The target is an mRNA interferase from Lactobacillaceae.

Target sequence: MQLHQGDIITVNFKDTEGHEQRGQRPALVVSDDHYNRFTRTVKVVAITSHGTDFPLHVVLPAGLQTFGQVLTEQERSIDPQAREVEFIERCPQEVLDKVLDLVTASY

Starting antibody Fv, with the heavy and light chains each numbered sequentially: VH: EVQLVESGGGLVQPGGSLRLSCAASGFELYYYSMHWVRQAPGKGLEWVASITDFLGKIYYADSVKGRFTISADTSKNTAYLQMNSLRAEDTAVYYCARKQAVRVGDEYVSKFYWGQGTLVTVSS VL: DIQMTQSPSSLSASVGDRVTITCRASQSIGNYLAWYQQKPGKAPKLLIYSADILESGVPSRFSGSRSGTDFTLTISSLQPEDFATYYCQQYDSLRLPLTFGQGTKVEIK

Computed backbone of the complex, before any changes:
């Protein structure tokens, strides 16, 4: 069983040095399914409701359970066994394609 | 809408077997950890077994290890608890449960959602 | 495994009283703590999740709080329908197995 590219999940970042990671944060899985299975990790980009207007931010459409902007410049690798991770929903393909274009443009 | 429906409870003799089912609807079981919790008559809540999301790691309470088997069939969107070598002390209402992510303001937190329970009675 | 030590095991109170029930976790569980109410012959009902968030439809006289590994359920003014047994539950998935407090029976005085 594994997470898939395009999954919107919550991640708890509380296990760092006592700093203020006090709740779960939404994120979008951007790494492909072969990478995720092989490495047992996923690469995610953060989602925030407090985003500013910025070319690398992608606004999520209305009607989703998840609210906010995808921060394509804030990619992280996570181990889903080492953190509290929960699935929310599938990202719409149009949004995922735009996010992937922006993420890959920096490599 | 998320729903969990337990079934398969009933009367069984000591040493017998029974399989409980937890049918899920409104979500894909594949993405979620599933748990069985029981409550004997007049007693508190006791965790029985879990199957975790993503890797399907399985955990059992000491009181049921070697006798009970938790499993999931994602094609049927159903979790199972196979109960073998049943004892009188296994008499209880059995609940299935899963965690649910919810948004509260600008934050996301988890809570548990429970089925209605199914009664297992082990007596001669 | 994480032990949840719930106290008191029972208490007697009158309508209108302030009631406090505590749970102590043997290790850190963050905010992954829930409180349930159970009446005889009924399934447990969620009151509080994530230590201090009130479940929808639960009266505001119920509240939860956390101080480190100590968790408290408070009923500010006990009502006749609040006589029940209360349980805490830790549900940190990094802290399997899930564990429950032994329960607190709240009885009419």
């Amino acid at each position: 069983m594994q997470l898939h590219q395009g999954d919107i999940i919550t991640v708890n970042f509380k296990d760092t040095e006592g700093h203020e990671q006090r709740g779960q944060r939404p994120a979008l899985v951007v790494s492909d399914d072969h990478y995720n299975r092989f490495t047992r990790t996923v690469k995610v980009v953060a989602i925030t409701s407090h985003g500013t207007d910025f070319p690398l931010h992608v606004v999520l459409p209305a009607g989703l359970q998840t609210f906010g902007q995808v921060l394509t410049e804030q990619e992280r690798s996570i181990d889903p066994q080492a953190r509290e991770v929960e699935f929310i929903e599938r990202c719409p393909q149009e949004v995922l394609d735009k996010v992937l274009d922006l993420v890959t443009a920096s490599y | 809408e998320v729903q969990l429906v337990e079934s398969g409870g009933g009367l069984v003799q000591p040493g017998g077997s029974l399989r409980l089912s937890c049918a899920a609807s409104g979500f894909e079981l594949y993405y979620y950890s599933m748990h069985w919790v029981r409550q004997a008559p007049g007693k508190g809540l006791e965790w029985v077994a879990s199957i975790t999301d993503f890797l399907g790691k399985i955990y059992y309470a000491d009181s049921v290890k070697g006798r009970f088997t938790i499993s999931a069939d994602t094609s049927k969107n159903t979790a199972y608890l196979q109960m073998n070598s049943l004892r009188a002390e296994d008499t209880a209402v059995y609940y299935c449960a899963r965690k649910q992510a919810v948004r509260v303001g600008d934050e996301y937190v988890s809570k548990f959602y429970w089925g209605q329970g199914t009664l297992v009675t082990v007596s001669s | 495994d994480i032990q949840m030590t719930q106290s008191p095991s029972s208490l007697s109170a009158s309508v209108g009283d302030r009631v406090t029930i505590t749970c102590r976790a043997s290790q850190s569980i963050g905010n992954y703590l829930a409180w349930y109410q159970q009446k005889p012959g009924k399934a447990p009902k969620l009151l509080i999740y994530s230590a201090d968030i009130l479940e929808s439809g639960v009266p505001s006289r119920f509240s939860g709080s956390r101080s480190g590994t100590d968790f408290t359920l408070t009923i500010s003014s006990l009502q006749p329908e609040d006589f029940a047994t209360y349980y805490c539950q830790q549900y940190d998935s990094l802290r399997l197995p899930l564990t429950f407090g032994q329960g607190t029976k709240v009885e009419i005085k």

All structures and binding outcomes described here are computed predictions, and none is a measurement.

## Step 1: light position 30

The edit light Gly30Tyr, in CDR-L1, is predicted to strengthen binding. Glycine has no side chain to offer and makes no lasting contact, whereas tyrosine lies against target Arg22 and hydrogen-bonds to its backbone. An aromatic ring suits arginine's long, flat-tipped side chain, which probably explains the gain. Nearby, light Ser93 replaces light Tyr32 in resting against target Glu84. The edit enters the working design.

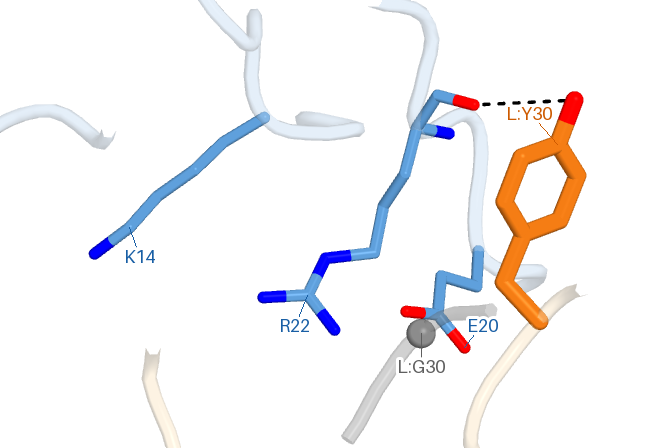
Light Gly30Tyr near target Lys14, Glu20 and Arg22, with the old side chain in gray, the new one in orange and target residues in blue. Dashes in these pictures mark polar contacts in a single prediction; the text goes by what most predictions agree on, which may be fewer bonds.

## Step 2: heavy position 55 and light position 95

With heavy Leu55Ala in CDR-H2 and light Arg95Ser in CDR-L3, predicted binding is essentially unchanged. Neither original side chain holds a steady contact in the working design. The alanine only grazes target Met1 and Gln81, and the serine finds no regular partner, so little is lost or gained at either site. Light Tyr30 adds a contact with target Gln21. Neither edit is kept.

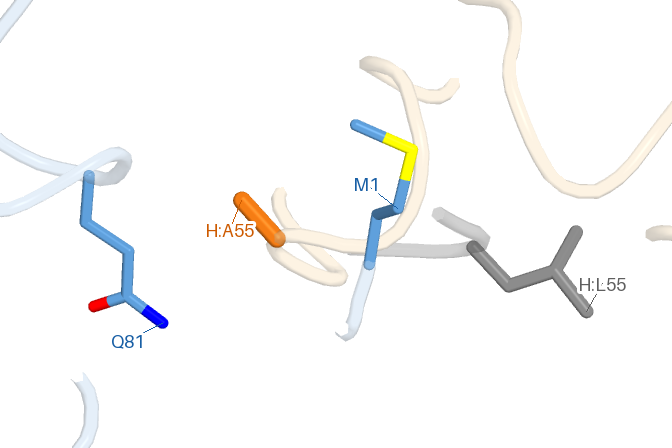
Heavy Leu55Ala near target Met1 and Gln81, with the old binder overlaid on the new pose.

## Step 3: light position 93

Light Ser93Ile, in CDR-L3, is predicted to be strongly deleterious. The serine sits against target Glu84 and hydrogen-bonds to it, and with isoleucine there the antibody can no longer be placed reliably. A likely reason is that a branched hydrocarbon crowds the carboxylate while offering nothing to replace the hydroxyl. Serine stays.

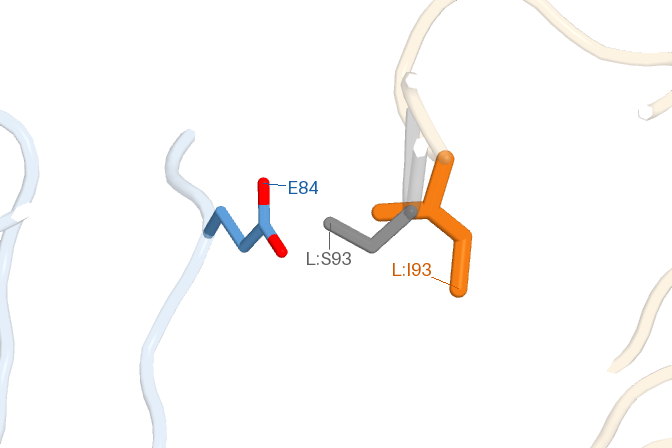
Light Ser93Ile beside target Glu84.

## Step 4: heavy position 101

The modelled interface deteriorates sharply with heavy Ala101Met, in CDR-H3. Alanine rests on target Glu86 and reaches it with a backbone hydrogen bond, while the methionine variant has no dependable bound arrangement. Where the main chain comes this close to the target, there may be too little room for a long side chain. The edit is dropped.

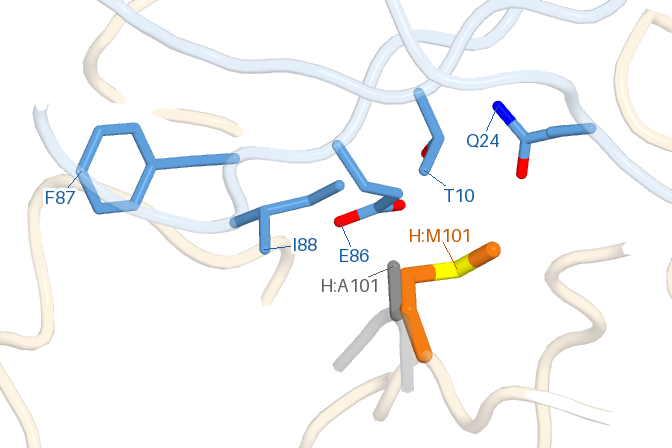
Heavy Ala101Met among target Thr10, Gln24, Glu86, Phe87 and Ile88.

## Step 5: heavy position 55

Heavy Leu55Asn is predicted to be neutral. Asparagine settles against target Gln81, where leucine has no persistent contact, but light Ser93 no longer lies as snugly against target Glu84. Together with step 2, this suggests that the position tolerates both smaller and more polar side chains. The working design keeps leucine.

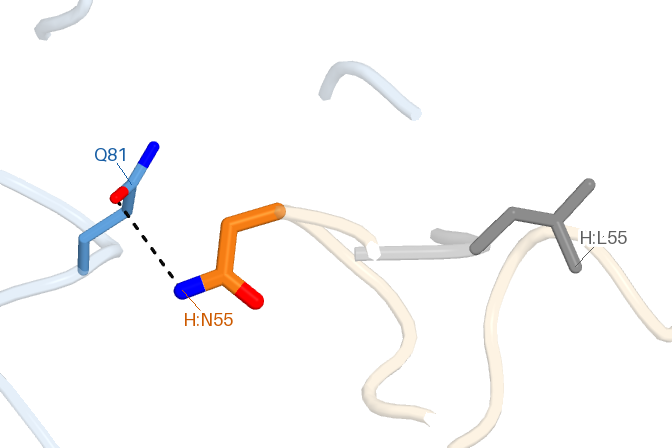
Heavy Leu55Asn beside target Gln81, with the old binder overlaid on the new pose.

## Step 6: heavy position 30

Predicted binding stays about the same with heavy Tyr30His, in CDR-H1. Tyrosine touches target Gln2 and hydrogen-bonds to its backbone, and the shorter histidine sustains neither interaction. Since the loss costs so little, this contact near the target's N-terminus appears dispensable here. The edit is not adopted.

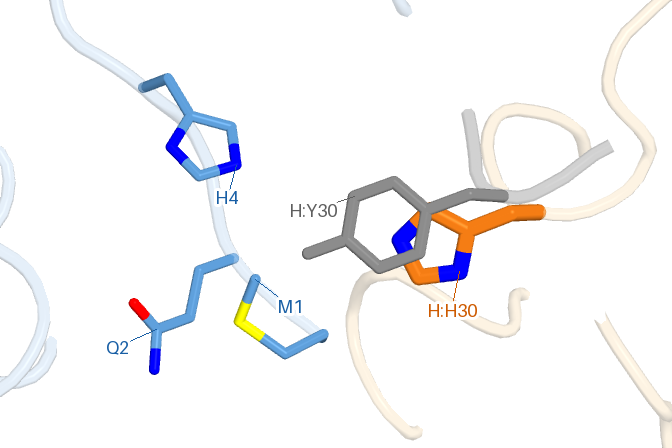
Heavy Tyr30His near target Met1, Gln2 and His4.

## Step 7: heavy position 56

Heavy Gly56Glu, in CDR-H2, is predicted to weaken binding. Glycine only brushes target Met1, whereas glutamate lies against it and hydrogen-bonds to its backbone and to target Gln81. Heavy Tyr32 and Phe54 also gain contacts, with target Phe87 and Met1 respectively. These additions do not explain the decline. The loop may need glycine's backbone freedom, or the carboxylate may pay too much to shed its water. Glycine is retained.

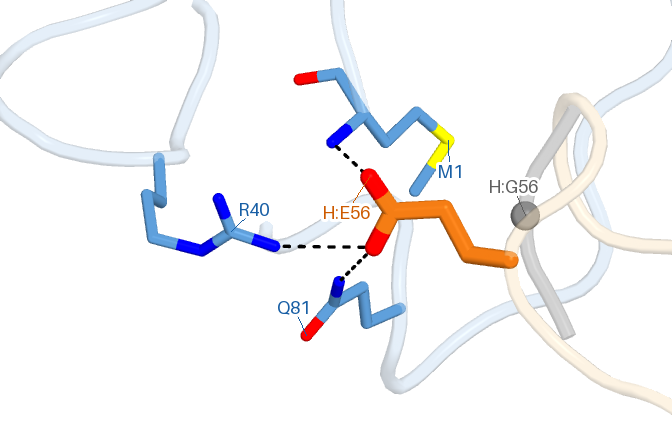
Heavy Gly56Glu near target Met1, Arg40 and Gln81.

## Step 8: heavy position 101

Heavy Ala101Gly is predicted to weaken binding severely. In place of alanine's close fit against target Glu86, there is no credible docked structure at all. Glycine cannot be too bulky, so the likelier problem is that it removes a useful methyl group and loosens CDR-H3. Alanine remains in the working design.

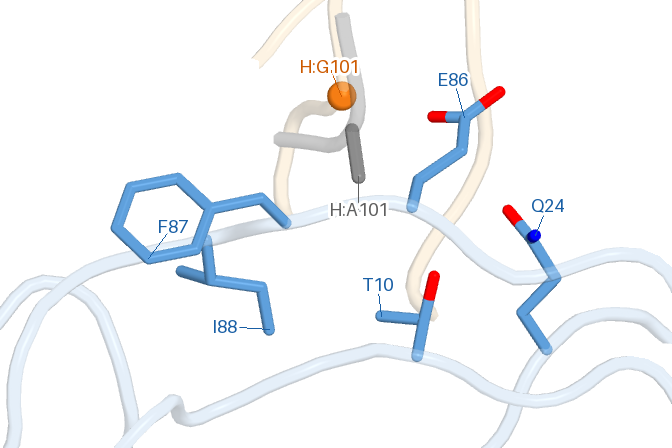
Heavy Ala101Gly among target Thr10, Gln24, Glu86, Phe87 and Ile88.

## Step 9: light positions 28 and 30

Light Ser28Tyr and light Tyr30Asp, both in CDR-L1, are together predicted to be neutral. The new tyrosine reaches target Glu17 and Gly18 and hydrogen-bonds to target Lys14, where serine had no stable partner. The aspartate gives up target Arg22 for a salt bridge with Lys14 and a hydrogen bond to target Asn12. The pose shifts, and heavy Glu107 and Val109 take over contact with Arg22. This looks like an exchange of comparable interactions, and neither edit is carried forward.

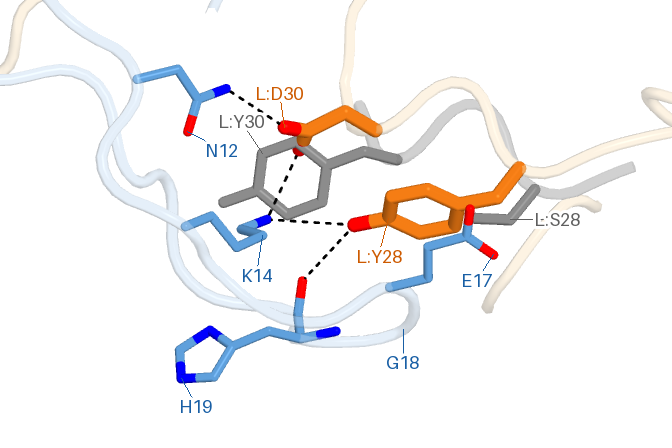
Light Ser28Tyr and Tyr30Asp near target Asn12, Lys14, Glu17, Gly18 and His19, with the old binder overlaid on the new pose.

## Step 10: heavy positions 53 and 99

The modelled interface improves with heavy Asp53Glu in CDR-H2 and heavy Lys99Arg in CDR-H3. Asp53 only skims target Val85, and its replacement has no steady contact. Lys99 forms salt bridges with target Glu84 and Glu86, whereas arginine concentrates on Glu86, its guanidinium group being well shaped for a carboxylate.

Heavy Ala101 loses its backbone hydrogen bond to Glu86, but CDR-H2 engages further: heavy Phe54 meets target Phe87, heavy Leu55 meets target Leu3, and heavy Lys57 bonds to the backbone of target Pro80. Neither edit is tested alone, so the credit belongs to the pair, and both join the working design.

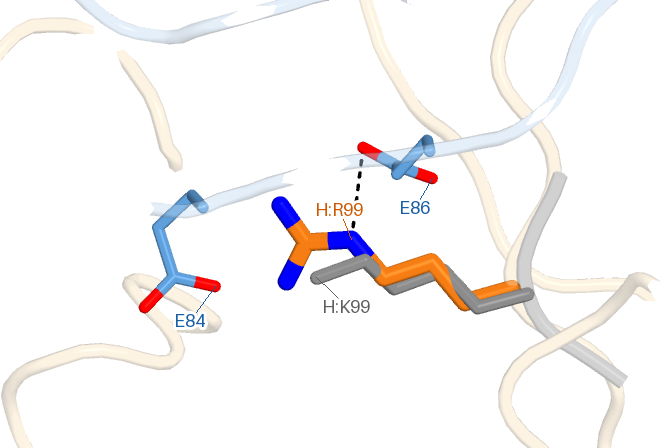
Heavy Lys99Arg beside target Glu84 and Glu86.

## Step 11: heavy position 110 and light position 30

Predicted binding is greatly reduced by heavy Ser110Lys, in CDR-H3, combined with light Tyr30Phe. Beforehand, the serine hydrogen-bonds to target Gln24 and Glu86, and the tyrosine rests against target Gly23. Afterwards, the position of the antibody is uncertain. Lysine might seem a good match for Glu86, but it may be too long for a site that serine already spans. The missing tyrosine hydroxyl could also matter, and the effects cannot be separated. Both edits are discarded.

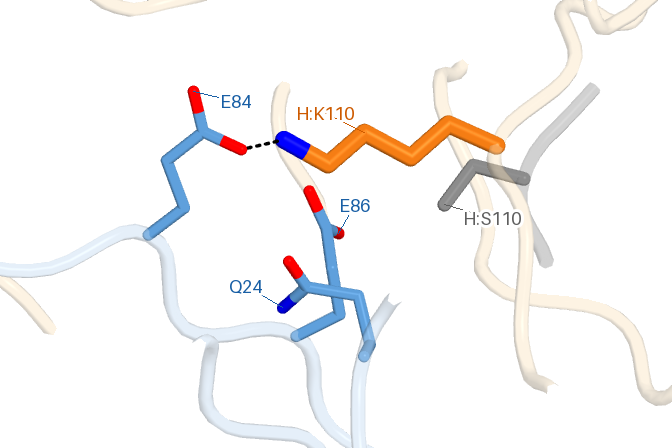
Heavy Ser110Lys near target Gln24, Glu84 and Glu86.

## Step 12: light position 95

Light Arg95Ser, now on its own, is predicted to be beneficial. Arginine has no lasting contact and serine only just reaches target Glu84, so local contacts do not account for the gain. The clearer changes are in the heavy chain, where Tyr31 meets and hydrogen-bonds to target Asp7, and Tyr30 bonds to the backbone of target Gln2. The CDR-H2 contacts gained in step 10 disappear.

Removing a long, unpaired side chain may let the antibody seat differently. The same edit was part of a neutral pair in step 2, so its value may depend on the surrounding sequence. This time it is kept.

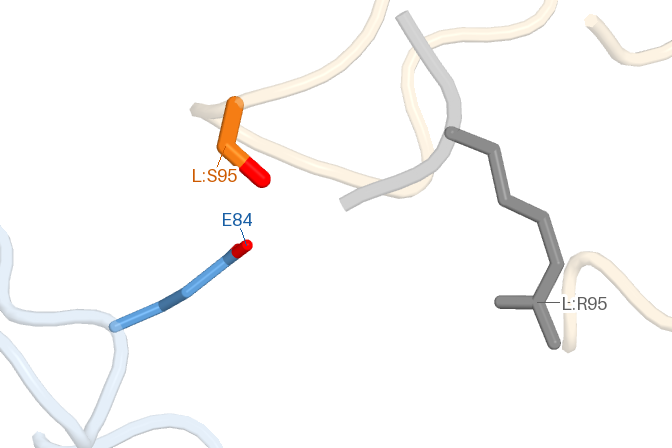
Light Arg95Ser near target Glu84, with the old binder overlaid on the new pose.

## Step 13: heavy position 31 and light position 95

Pairing heavy Tyr31Trp, in CDR-H1, with light Ser95Asp is predicted to be highly deleterious. Tyr31 lies against target Asp7 and Phe87 and hydrogen-bonds to Asp7, while Ser95 sits at the edge of target Glu84. The variant yields no trustworthy complex. Tryptophan is larger and lacks the hydroxyl, and aspartate would bring a negative charge toward Glu84, so either edit could be responsible. Neither is retained.

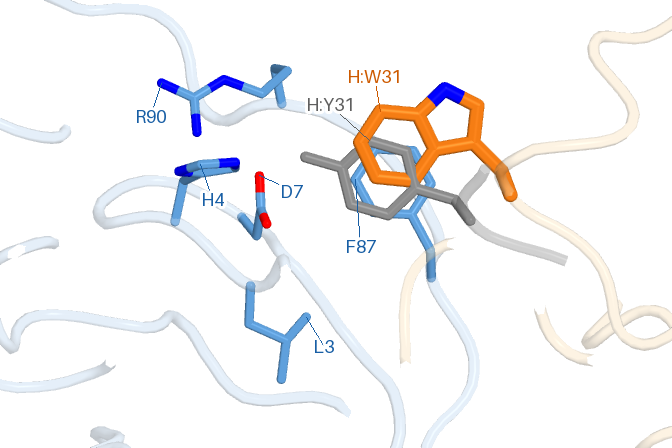
Heavy Tyr31Trp among target Leu3, His4, Asp7, Phe87 and Arg90.

## Step 14: heavy position 57

With heavy Lys57Thr, in CDR-H2, the modelled interface deteriorates markedly. Lysine both touches and hydrogen-bonds to target Gln81, whereas threonine keeps only the touch. Heavy Tyr31 also leaves target Asp7 and heavy Leu55 leaves target Pro80, despite new contacts from heavy Tyr30 and Phe54. Lysine's reach and terminal amine probably help hold this side of the antibody in place, and it stays.

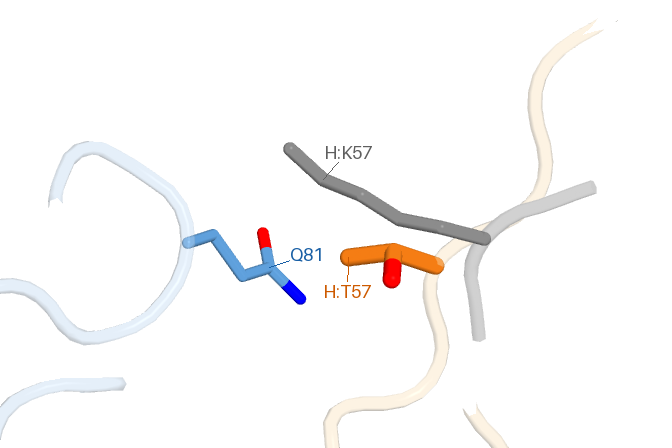
Heavy Lys57Thr beside target Gln81.

## Step 15: heavy position 103

Heavy Arg103Leu, in CDR-H3, is predicted to weaken binding substantially. Arginine lies against target Phe67 and hydrogen-bonds to the backbone of target Gln65. Leucine preserves the Phe67 contact but has no side-chain donor. Heavy Tyr30 and Tyr31 also lose their bonds to target Gln2 and Asp7, while the CDR-H2 contacts from step 10 return. Hydrophobic contact alone seems insufficient here, and the edit is set aside.

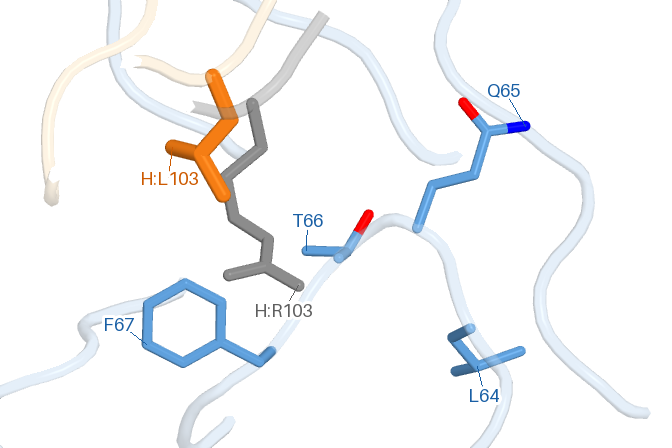
Heavy Arg103Leu near target Leu64, Gln65, Thr66 and Phe67.

## Step 16: heavy position 101

Predicted binding is reduced by heavy Ala101Val. Valine keeps alanine's contact with target Glu86 and extends to target Ile88, but heavy Tyr108 no longer rests on target Gln24 and light Tyr32 loses its hydrogen bond to that residue. The added bulk may displace these neighbours. With methionine and glycine also unfavorable, the site appears sized for a methyl group, and alanine is kept.

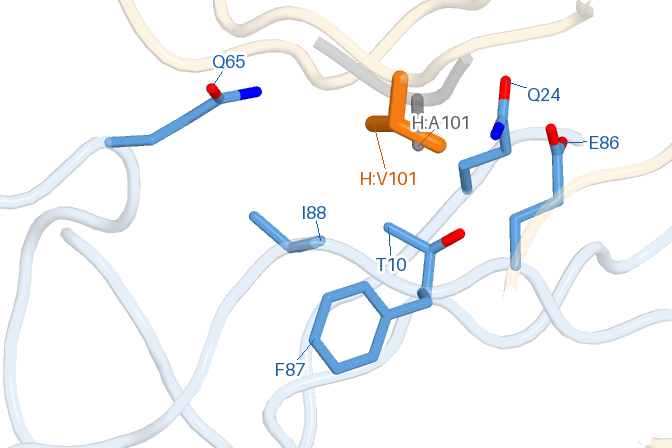
Heavy Ala101Val among target Thr10, Gln24, Gln65, Glu86, Phe87 and Ile88.

## Step 17: heavy position 103

Heavy Arg103Glu is predicted to be severely deleterious. Arginine's contacts with target Gln65 and Phe67 give way to a complex that cannot be modelled with confidence. Like leucine, glutamate cannot donate a side-chain hydrogen bond, and its negative charge is a poor match for an aromatic face. Both substitutions suggest that the guanidinium group matters. Arginine stays.

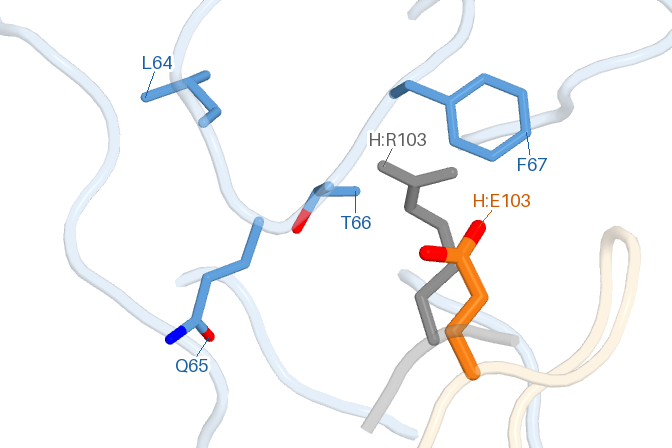
Heavy Arg103Glu near target Leu64, Gln65, Thr66 and Phe67.

## The final design and what the target favors

The best design is the one reached in step 12, carrying heavy Asp53Glu and Lys99Arg with light Gly30Tyr and Arg95Ser. Its interface is confidently modelled, and its predicted binding is much improved over the start.

Final sequence: VH: EVQLVESGGGLVQPGGSLRLSCAASGFELYYYSMHWVRQAPGKGLEWVASITEFLGKIYYADSVKGRFTISADTSKNTAYLQMNSLRAEDTAVYYCARRQAVRVGDEYVSKFYWGQGTLVTVSS VL: DIQMTQSPSSLSASVGDRVTITCRASQSIYNYLAWYQQKPGKAPKLLIYSADILESGVPSRFSGSRSGTDFTLTISSLQPEDFATYYCQQYDSLSLPLTFGQGTKVEIK

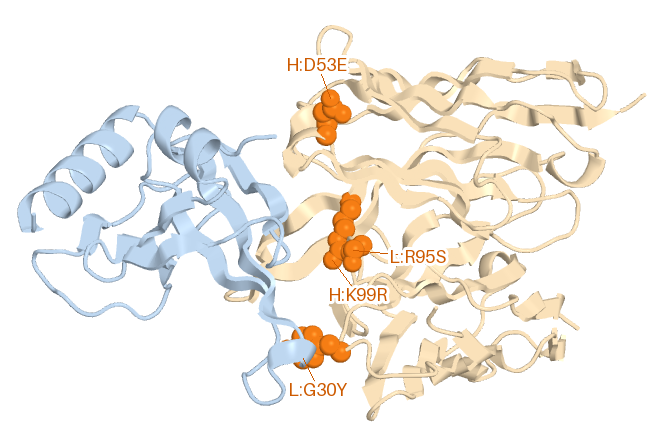
The whole final complex, with the target in pale blue, the binder in pale orange and side chains that differ from the start as orange spheres.

The predictions favor a closely fitted CDR-H3 around target Gln24 and Glu86. Heavy 99 supplies a positive charge for Glu86, heavy 101 needs alanine's small size, and heavy Ser110 hydrogen-bonds to both target residues. Heavy 103 favors arginine, which combines contact with target Phe67 and a bond to the Gln65 backbone. Heavy Tyr108 covers target Thr10, Gln24, Pro26, Thr66 and Ile88, although its importance is untested.

Around this center, the predictions favor a long donor at heavy 57 for target Gln81, a small hydroxyl at light 93 for target Glu84, and tyrosine over glycine at light 30 for target Arg22. Serine is preferred to arginine at light 95 in the final background. Heavy Tyr31 meets target Asp7 and Phe87, but, like heavy Ser110, it is only changed alongside another edit. Heavy 30 and 55 look more forgiving.

The predictions argue against enlarging or removing the side chain at heavy 101, placing a branched hydrocarbon at light 93, giving up the donors at heavy 57 and 103, or putting glutamate at heavy 56. Against this target, an added contact is no guarantee of better predicted binding, so each should be weighed against what it disturbs.